# Varying a nanobody against a Gemella pentapeptide repeat protein

The target is a pentapeptide repeat protein from Gemella, or possibly one domain of it: MRRANLQYANIKGAKLYAAVLEGANLKNIIFDNKTEYYKLYCPEQGAFIAYKKGLNNRIIKLLIPSDSKRVSSTRNCCRCDKAKVLEIKNFEGTIFYDEAWSTVAEDFCYKLGEWIYAGNFNEDRWYDSTGGIHFWMTEEEAKNIKNKRCRR

The starting nanobody, numbered sequentially along its chain, is: QVQLQESGGGLVQPGGSLRLSCAASGRTFRFAGVSWFRQAPGKEREFVATASLYTDYAFYADSVQGRFTVSRDNAKNTVYLQMNSLKPEDTAVYYCAINRSTPSGRDEQYWGQGTQVTVSS

Co-folded model of the target and the binder:
């Protein structure tokens, strides 16, 4: 459905998981509270805790502050323009680390207690592989990332 | 560069209490959290408890949950393991440990030399 014209389409109750809406015309689309994955997967407002996985199976706990831009497409992976690293641990939660390296960007390191910024954040939510700090809403989702469309 | 020293072990009767200390020294000591492990004779080293030094997160092995508590004294650069209601199966050498990343991307794991805890009637 990339670049499809969905203007005035009725998607009430549709299950959009993994649907490709990049470049689609969604003007005046008809949806409801049963339309899955059309609303943001993360909170639209406020601050919240999020997670991602770093190299060597390190789980990174992030604060997404209330003024952080945030989006999600049709999957559980989300993106934001800034976050703070709160905690880095192994999968079992028995060891803490001061750093975790990105699994995607070889030169990027998450450092405990530091703020991270994505200056190239893309606000178009329907692009999955684009600028932003990628995150998941739960530790379990972050541990099980096999979705290669999500980045960094 | 970083040295860890456990102390506070000893002989106690079942039901007794001990408080172990883990003191860090050396050049700029920066760590995310401290983990406690123990090893009884003839057994593999096992996880006991951990605490973050940046959040209120703490996690305990099932065998010690509700009896052991980790705390810290930032002024003394020391982490404590308070052990209450001790049982003979708690008899072991107790170690504290930290992990740090190096510039080469490898982990460095630092262990103390251990302190003996013996619970015997």
């Amino acid at each position: 459905m990339r670049r499809a014209n969905l203007q005035y389409a009725n998607i009430k109750g549709a299950k959009l998981y993994a649907a490709v809406l990049e470049g689609a015309n969604l003007k005046n689309i008809i949806f409801d509270n049963k339309t899955e994955y059309y609303k943001l997967y993360c909170p639209e407002q406020g601050a919240f805790i999020a997670y991602k996985k770093g190299l060597n199976n390190r789980i990174i706990k992030l604060l997404i502050p209330s003024d952080s831009k945030r989006v999600s497409s049709t999957r559980n992976c989300c993106r934001c323009d800034k976050a703070k690293v709160l905690e880095i641990k192994n999968f079992e939660g028995t060891i803490f680390y001061d750093e975790a390296w990105s699994t995607v960007a070889e030169d990027f390191c998450y450092k405990l207690g530091e703020w991270i910024y994505a200056g190239n954040f893309n606000e178009d939510r329907w692009y999955d592989s684009t600028g932003g700090i990628h995150f998941w809403m739960t530790e379990e989702e972050a541990k099980n990332i096999k979705n290669k469309r999500c980045r960094r | 560069q970083v040295q860890l020293q456990e102390s506070g072990g000893g002989l106690v009767q079942p039901g007794g209490s001990l408080r172990l200390s883990c003191a860090a020294s050396g050049r700029t000591f920066r760590f995310a959290g401290v983990s406690w492990f123990r090893q009884a004779p003839g057994k593999e080293r096992e996880f006991v408890a951990t605490a973050s030094l940046y959040t209120d997160y703490a996690f305990y092995a099932d065998s010690v949950q509700g009896r052991f508590t980790v705390s810290r004294d930032n002024a003394k650069n020391t982490v404590y393991l308070q052990m209450n209601s001790l049982k003979p199966e708690d008899t072991a050498v107790y170690y504290c440990a930290i992990n740090r990343s190096t510039p080469s991307g490898r982990d460095e794991q630092y262990w103390g030399q251990g302190t003996q805890v013996t619970v015997s009637s």

Every structure and binding outcome here comes from prediction, and nothing was measured.

## Variant 1

The change is arginine 106 to lysine, in the binder's CDR3, where the arginine has no stable contact with the target. The binder with this change is predicted to match the starting design, which remains the current lead. Lys106 finds no steady partner either, so swapping one positive side chain for another probably matters little here.

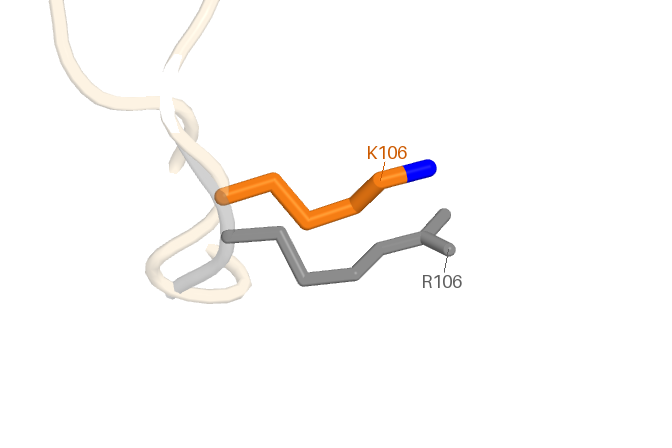
Arginine 106 to lysine has no target residue close enough to draw; in the close-ups, old side chains are gray, new ones orange and target residues blue. Throughout, dashed lines are the polar contacts of just the one model drawn; the text follows the consensus of the predictions, so the two can differ.

## Variant 2

Three binder residues change: serine 52 to valine and tyrosine 54 to phenylalanine in CDR2, and serine 101 to glycine in CDR3. Ser52 rests against target Phe96, and Tyr54 against Leu112. Ser101 hydrogen-bonds to target Arg58 and Asp98 and touches Glu99.

The takeaway is that predicted binding deteriorates sharply, and the changes are dropped. No reliable complex emerges. Each change removes a hydroxyl and glycine may loosen the loop, but their effects cannot be separated.

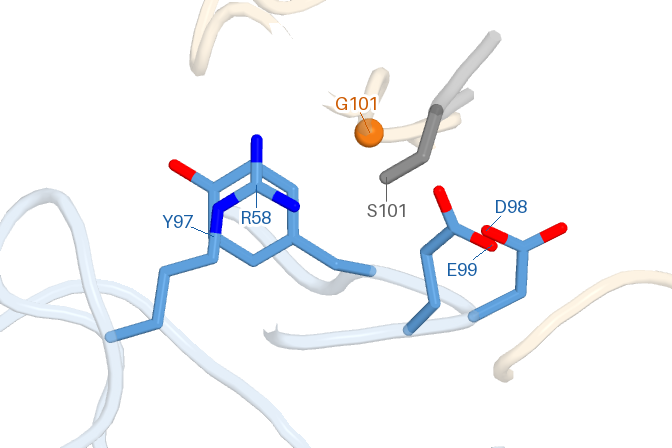
Serine 101 to glycine is shown with target Arg58, Tyr97, Asp98 and Glu99.

## Variant 3

In CDR1, phenylalanine 31, which has no lasting target contact, changes to isoleucine. Predicted binding improves, and this variant becomes the current lead.

Ile31 makes no steady contact either. However, binder Arg30 now lies against target Leu112 and hydrogen-bonds to its backbone, and binder Thr55 packs against Glu87. Binder Asp107 loses its salt bridge to Arg58. The benefit seems indirect, perhaps because the smaller, branched side chain lets CDR1 settle differently.

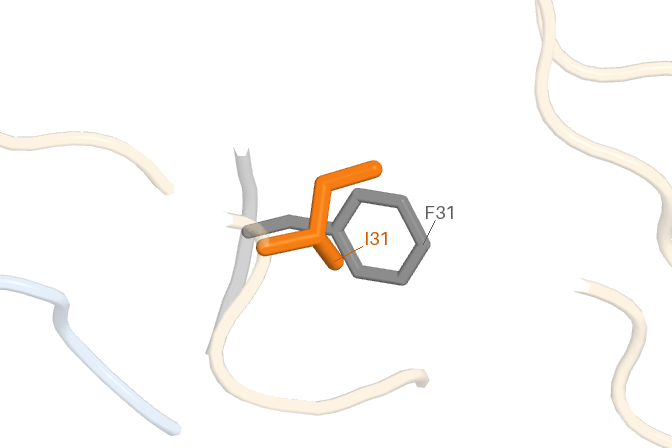
Phenylalanine 31 to isoleucine is shown with no target residue near enough to draw.

## Variant 4

The change is serine 35 to threonine, at a CDR1 position that hydrogen-bonds to the backbone of target Thr94. Predicted affinity is retained at about the same level, so the current lead stays.

Thr35 keeps the bond, and binder Thr50 adds another to that backbone, without a clear benefit. Keeping the hydroxyl probably explains why the extra methyl group is tolerated.

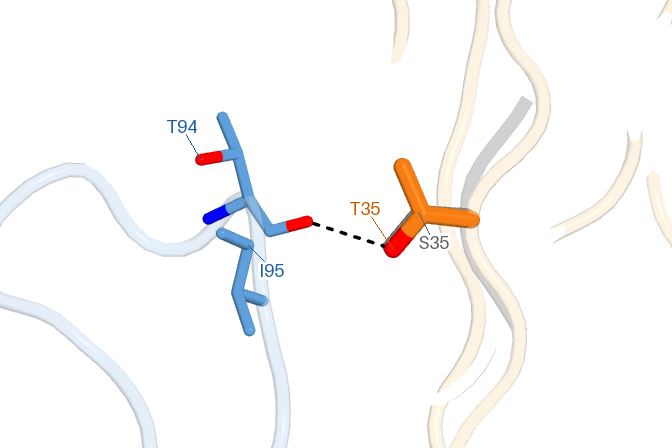
Serine 35 to threonine is shown with target Thr94 and Ile95.

## Variant 5

Glycine 33, which only grazes target Phe96 from CDR1, changes to lysine. This greatly lowers predicted affinity, and the change is discarded.

The prediction cannot place the binder with confidence. Glycine has no side chain and allows unusual backbone angles, so lysine may crowd the target loop or distort CDR1.

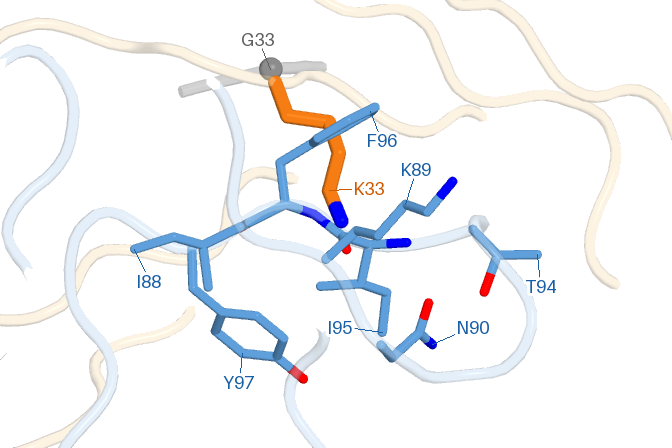
Glycine 33 to lysine, laid onto the earlier design's pose, is shown with target residues including Thr94, Ile95, Phe96 and Tyr97.

## Variant 6

The changes are threonine 50 to valine and tyrosine 57 to arginine in CDR2, and aspartate 107 to asparagine in CDR3. Thr50 touches target Thr94 and Phe96. Tyr57 sits against Gly93 and Phe96 and hydrogen-bonds to the Gly93 backbone, while Asp107 leans on Tyr97.

Per the model, this set probably lowers affinity a great deal, and it is not kept. With no dependable pose and three contact residues altered, no single change can be blamed.

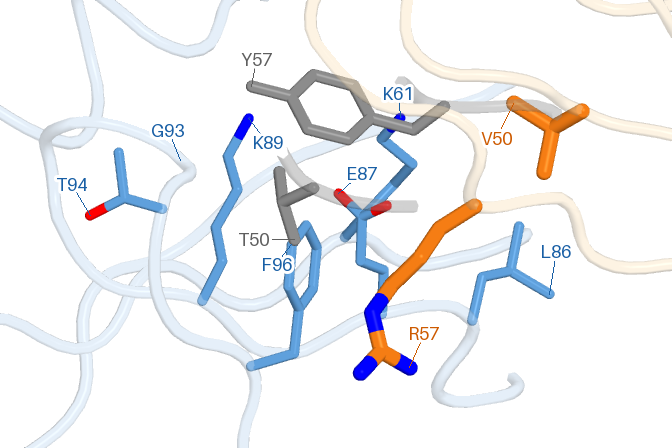
Tyrosine 57 to arginine and threonine 50 to valine are shown with target residues including Glu87, Gly93, Thr94 and Phe96.

## Variant 7

This variant combines alanine 32 to methionine, tyrosine 57 to threonine and arginine 106 to lysine. In CDR1, Ala32 nestles against target Phe96 and Tyr97. Tyr57 contacts Gly93 and Phe96, and Arg106 now brushes Arg58.

The binder with these changes is predicted to fall far short of the current lead, which stays. Its placement is uncertain. The lysine was harmless earlier, so methionine crowding the aromatic pair or threonine shortening position 57 is a likelier cause.

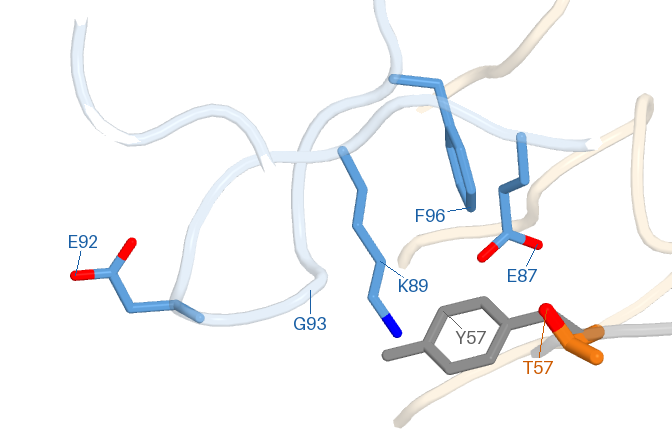
Tyrosine 57 to threonine, laid onto the earlier design's pose, is shown with target residues including Glu87, Gly93 and Phe96.

## Variant 8

The changes are phenylalanine 59 to proline in CDR2, and asparagine 99 to histidine and arginine 106 to tyrosine in CDR3. Phe59 packs against target Thr94, Asn99 against Ile95 and Tyr97, and Arg106 just reaches Arg58. The upshot is that predicted binding deteriorates, and the set is left behind.

Pro59 only skims target Gly93 and Phe96, His99 keeps both neighbors, and Tyr106 has no stable partner. Elsewhere, the binder loses Thr55's packing against Glu87, Tyr57's bond to Gly93 and Ser101's backbone bond to Asp98. Proline may disturb CDR2, though it is not tested alone.

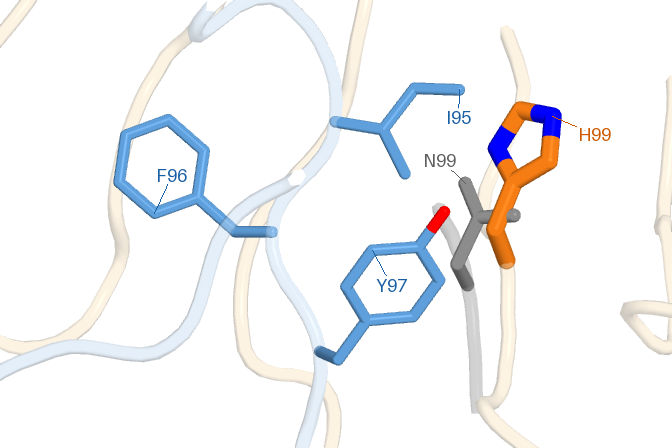
Asparagine 99 to histidine is shown with target Ile95, Phe96 and Tyr97.

## Variant 9

In CDR2, tyrosine 54, which lies against target Leu112, changes to asparagine. Predicted binding holds steady, and the current lead keeps its tyrosine. Asn54 still reaches Leu112, which suggests this contact does not require an aromatic ring.

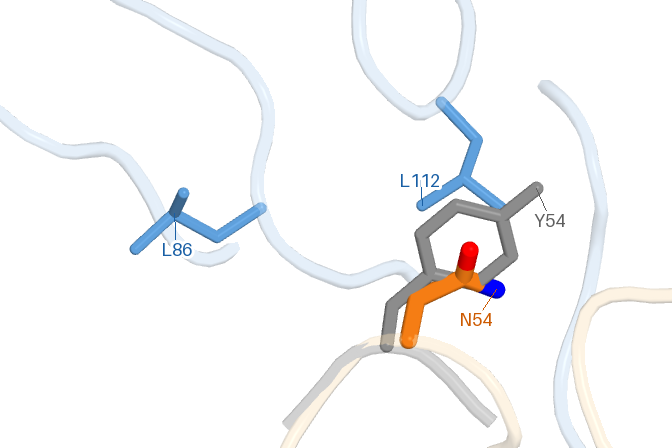
Tyrosine 54 to asparagine is shown with target Leu86 and Leu112.

## Variant 10

The change is alanine 51 to valine, at a CDR2 position with only a glancing contact to target Phe96. Predicted affinity is improved, making this the current lead.

Val51 is just as peripheral, but binder Ala32 gains contact with target Asp98, and Tyr54 with Leu86 and Gly113. Meanwhile, binder Thr55 lets go of Glu87, and Tyr57 loses its bond to Gly93. The larger side chain may reposition CDR2, although this trade of contacts does not by itself explain the gain.

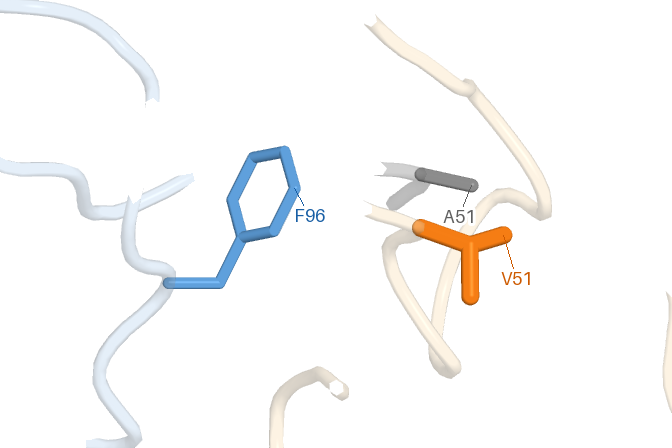
Alanine 51 to valine is shown with target Phe96.

## Variant 11

The changes are arginine 30 to lysine, threonine 50 to tyrosine and aspartate 107 to tyrosine. Arg30 holds target Leu112 through packing and a bond to its backbone. Thr50 touches Thr94 and Phe96, and Asp107 now hydrogen-bonds to Tyr97 as well as touching it.

Together these lower predicted affinity steeply, and none is kept. No convincing complex forms. Two large rings may not fit where short polar residues sat, but the cause is unresolved.

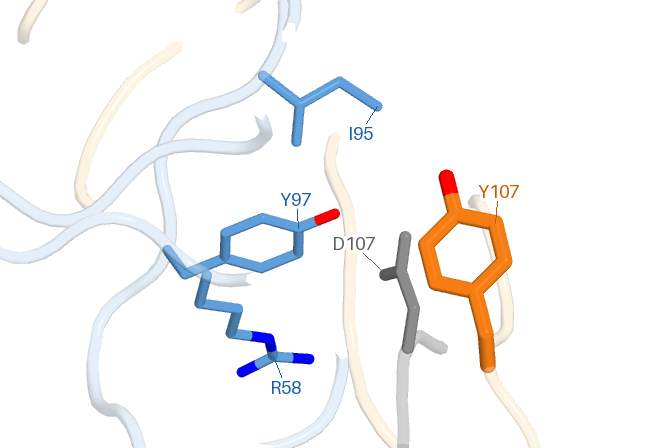
Aspartate 107 to tyrosine, laid onto the earlier design's pose, is shown with target Arg58, Ile95 and Tyr97.

## Variant 12

Here the only change is aspartate 107 to methionine, replacing the residue that packs against and hydrogen-bonds to target Tyr97. According to the model, this probably lowers affinity drastically, so Asp107 stays.

No trustworthy pose remains, and this time one position is responsible. A short carboxylate plausibly suits Tyr97 and the target's nearby positive Arg58. Methionine offers neither the charge nor comparable hydrogen bonding.

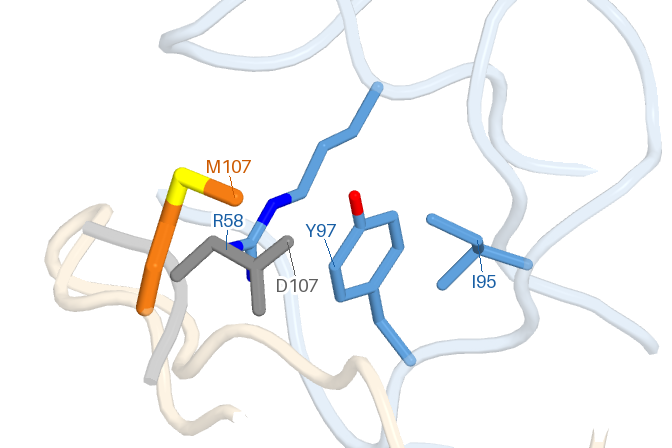
Aspartate 107 to methionine, laid onto the earlier design's pose, is shown with target Arg58, Ile95 and Tyr97.

## Variant 13

The change is serine 101 to asparagine. The serine hydrogen-bonds to target Arg58 and Asp98, bonds again to Asp98 through backbone, and touches Glu99. The binder with asparagine is predicted to match the current lead, which is left unchanged.

Asn101 keeps only the backbone bond and the Glu99 contact. The serine's other hydrogen bonds therefore seem dispensable.

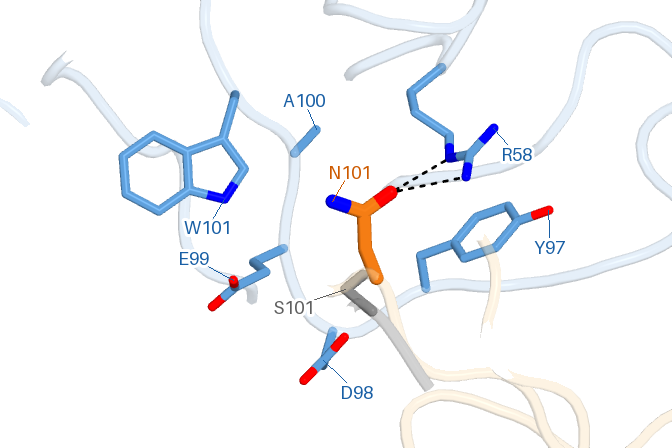
Serine 101 to asparagine is shown with target residues including Arg58, Asp98 and Glu99.

## Variant 14

Three CDR3 residues change: serine 101 to aspartate, glycine 105 to aspartate and aspartate 107 to valine. Ser101 contacts target Arg58, Asp98 and Glu99. Gly105 makes backbone hydrogen bonds with Asn56 and Arg58, and Asp107 engages Tyr97.

The takeaway is that predicted binding deteriorates severely, and the set is dropped. The binder has no credible placement. Losing Asp107 could be enough, as variant 12 suggests, and Asp101 may also be repelled by the target's acidic Asp98 and Glu99.

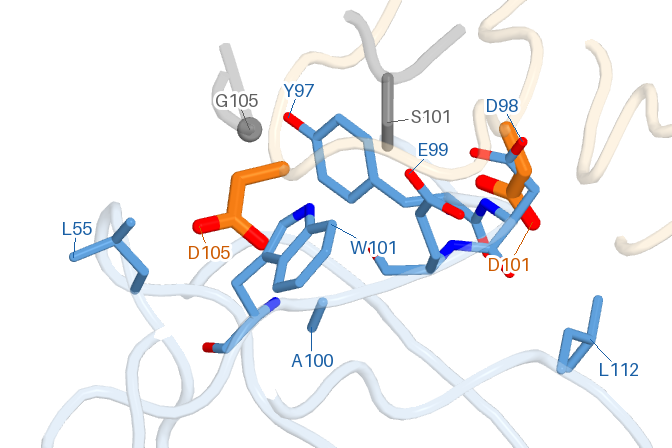
Serine 101 to aspartate and glycine 105 to aspartate, laid onto the earlier design's pose, are shown with target residues including Tyr97, Asp98 and Glu99.

## Variant 15

The changes are tyrosine 57 to arginine, arginine 106 to lysine and, in CDR3, glutamine 109 to methionine. By now Tyr57 only brushes target Glu87 and Phe96. Arg106 has a backbone hydrogen bond with Arg58, and Gln109 grazes Ile95. Predicted binding improves, and all three changes enter the current lead.

Arg57 forms a salt bridge with target Glu87, despite lying near the like-charged Lys61 and Lys89. Met109 packs against Ile95, while Lys106 only skims Asn56 and Arg58. Binder Asp107 regains its salt bridge to Arg58. In exchange, Asn99 leaves Ile95, and Ser101 loses its Arg58 bond and its backbone bond to Asp98.

The charge pairs and hydrophobic contact are plausible contributors, but none is isolated. Arg57 also appeared in variant 6, so that loss may reflect its companion changes or the earlier background.

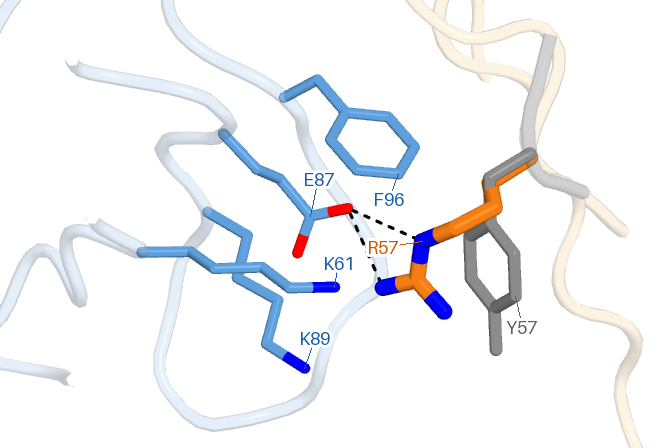
Tyrosine 57 to arginine is shown with target Lys61, Glu87, Lys89 and Phe96.

## Variant 16

This variant combines glycine 33 to proline, threonine 50 to tyrosine and asparagine 99 to glutamine. Gly33 lightly touches target Phe96, Thr50 sits against Thr94 and Phe96, and Asn99 against Tyr97.

Predicted affinity is greatly diminished, so the current lead stands. No reliable pose is found. Replacing Gly33 was costly on its own before, and tyrosine may be too bulky at position 50, but the individual effects are unknown.

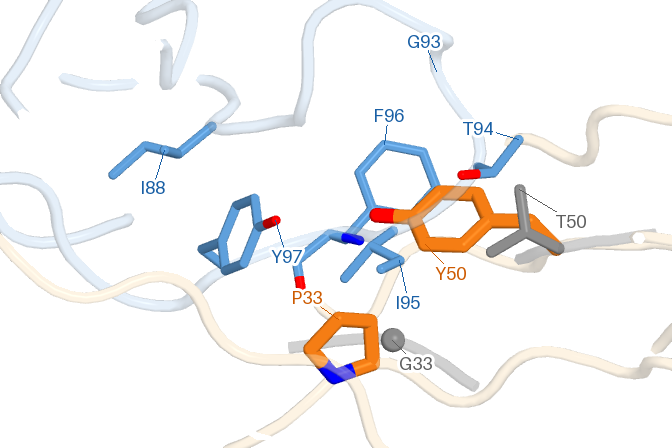
Threonine 50 to tyrosine and glycine 33 to proline, laid onto the earlier design's pose, are shown with target residues including Thr94, Ile95, Phe96 and Tyr97.

## The final design

The best design overall is variant 15: QVQLQESGGGLVQPGGSLRLSCAASGRTFRIAGVSWFRQAPGKEREFVATVSLYTDRAFYADSVQGRFTVSRDNAKNTVYLQMNSLKPEDTAVYYCAINRSTPSGKDEMYWGQGTQVTVSS

It carries phenylalanine 31 to isoleucine, alanine 51 to valine, tyrosine 57 to arginine, arginine 106 to lysine and glutamine 109 to methionine. It is predicted to bind far better than the starting design, with moderate confidence in the modelled interface.

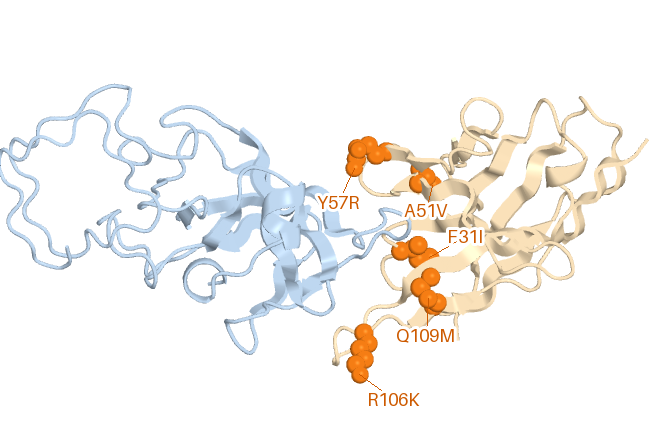
The whole final complex is shown with the target pale blue, the binder pale orange and side chains that differ from the start as orange spheres.

## What this target wants from a binder

The predictions favor a close fit around the target loop from Thr94 to Asp98. Small binder residues Ala32, Gly33, Thr50 and Ser52 sit by Phe96, and a hydroxyl at position 35 bonds to the Thr94 backbone. The binder's aromatic Phe47 and Phe59 and hydrophobic Met109 cover Thr94, Phe96 and Ile95 respectively, while Asn99 meets Tyr97.

Around this core, the predictions favor binder Asp107 facing Tyr97 and Arg58, Gly105 bonding to Asn56 and Arg58, and Arg30 holding Leu112. Arg57 opposite Glu87 is supported only as part of a combination. Branched hydrophobic residues at binder positions 31 and 51 appear to help indirectly, and positions 54 and 101 each tolerate asparagine.

The changes to avoid are replacing binder Gly33 or Asp107: every variant that does so is predicted to bind far worse, including one single change at each position. Bulk at binder positions 32 and 50, proline at 59 and negative charge near target Asp98 and Glu99 also look risky, although that evidence comes only from combined changes.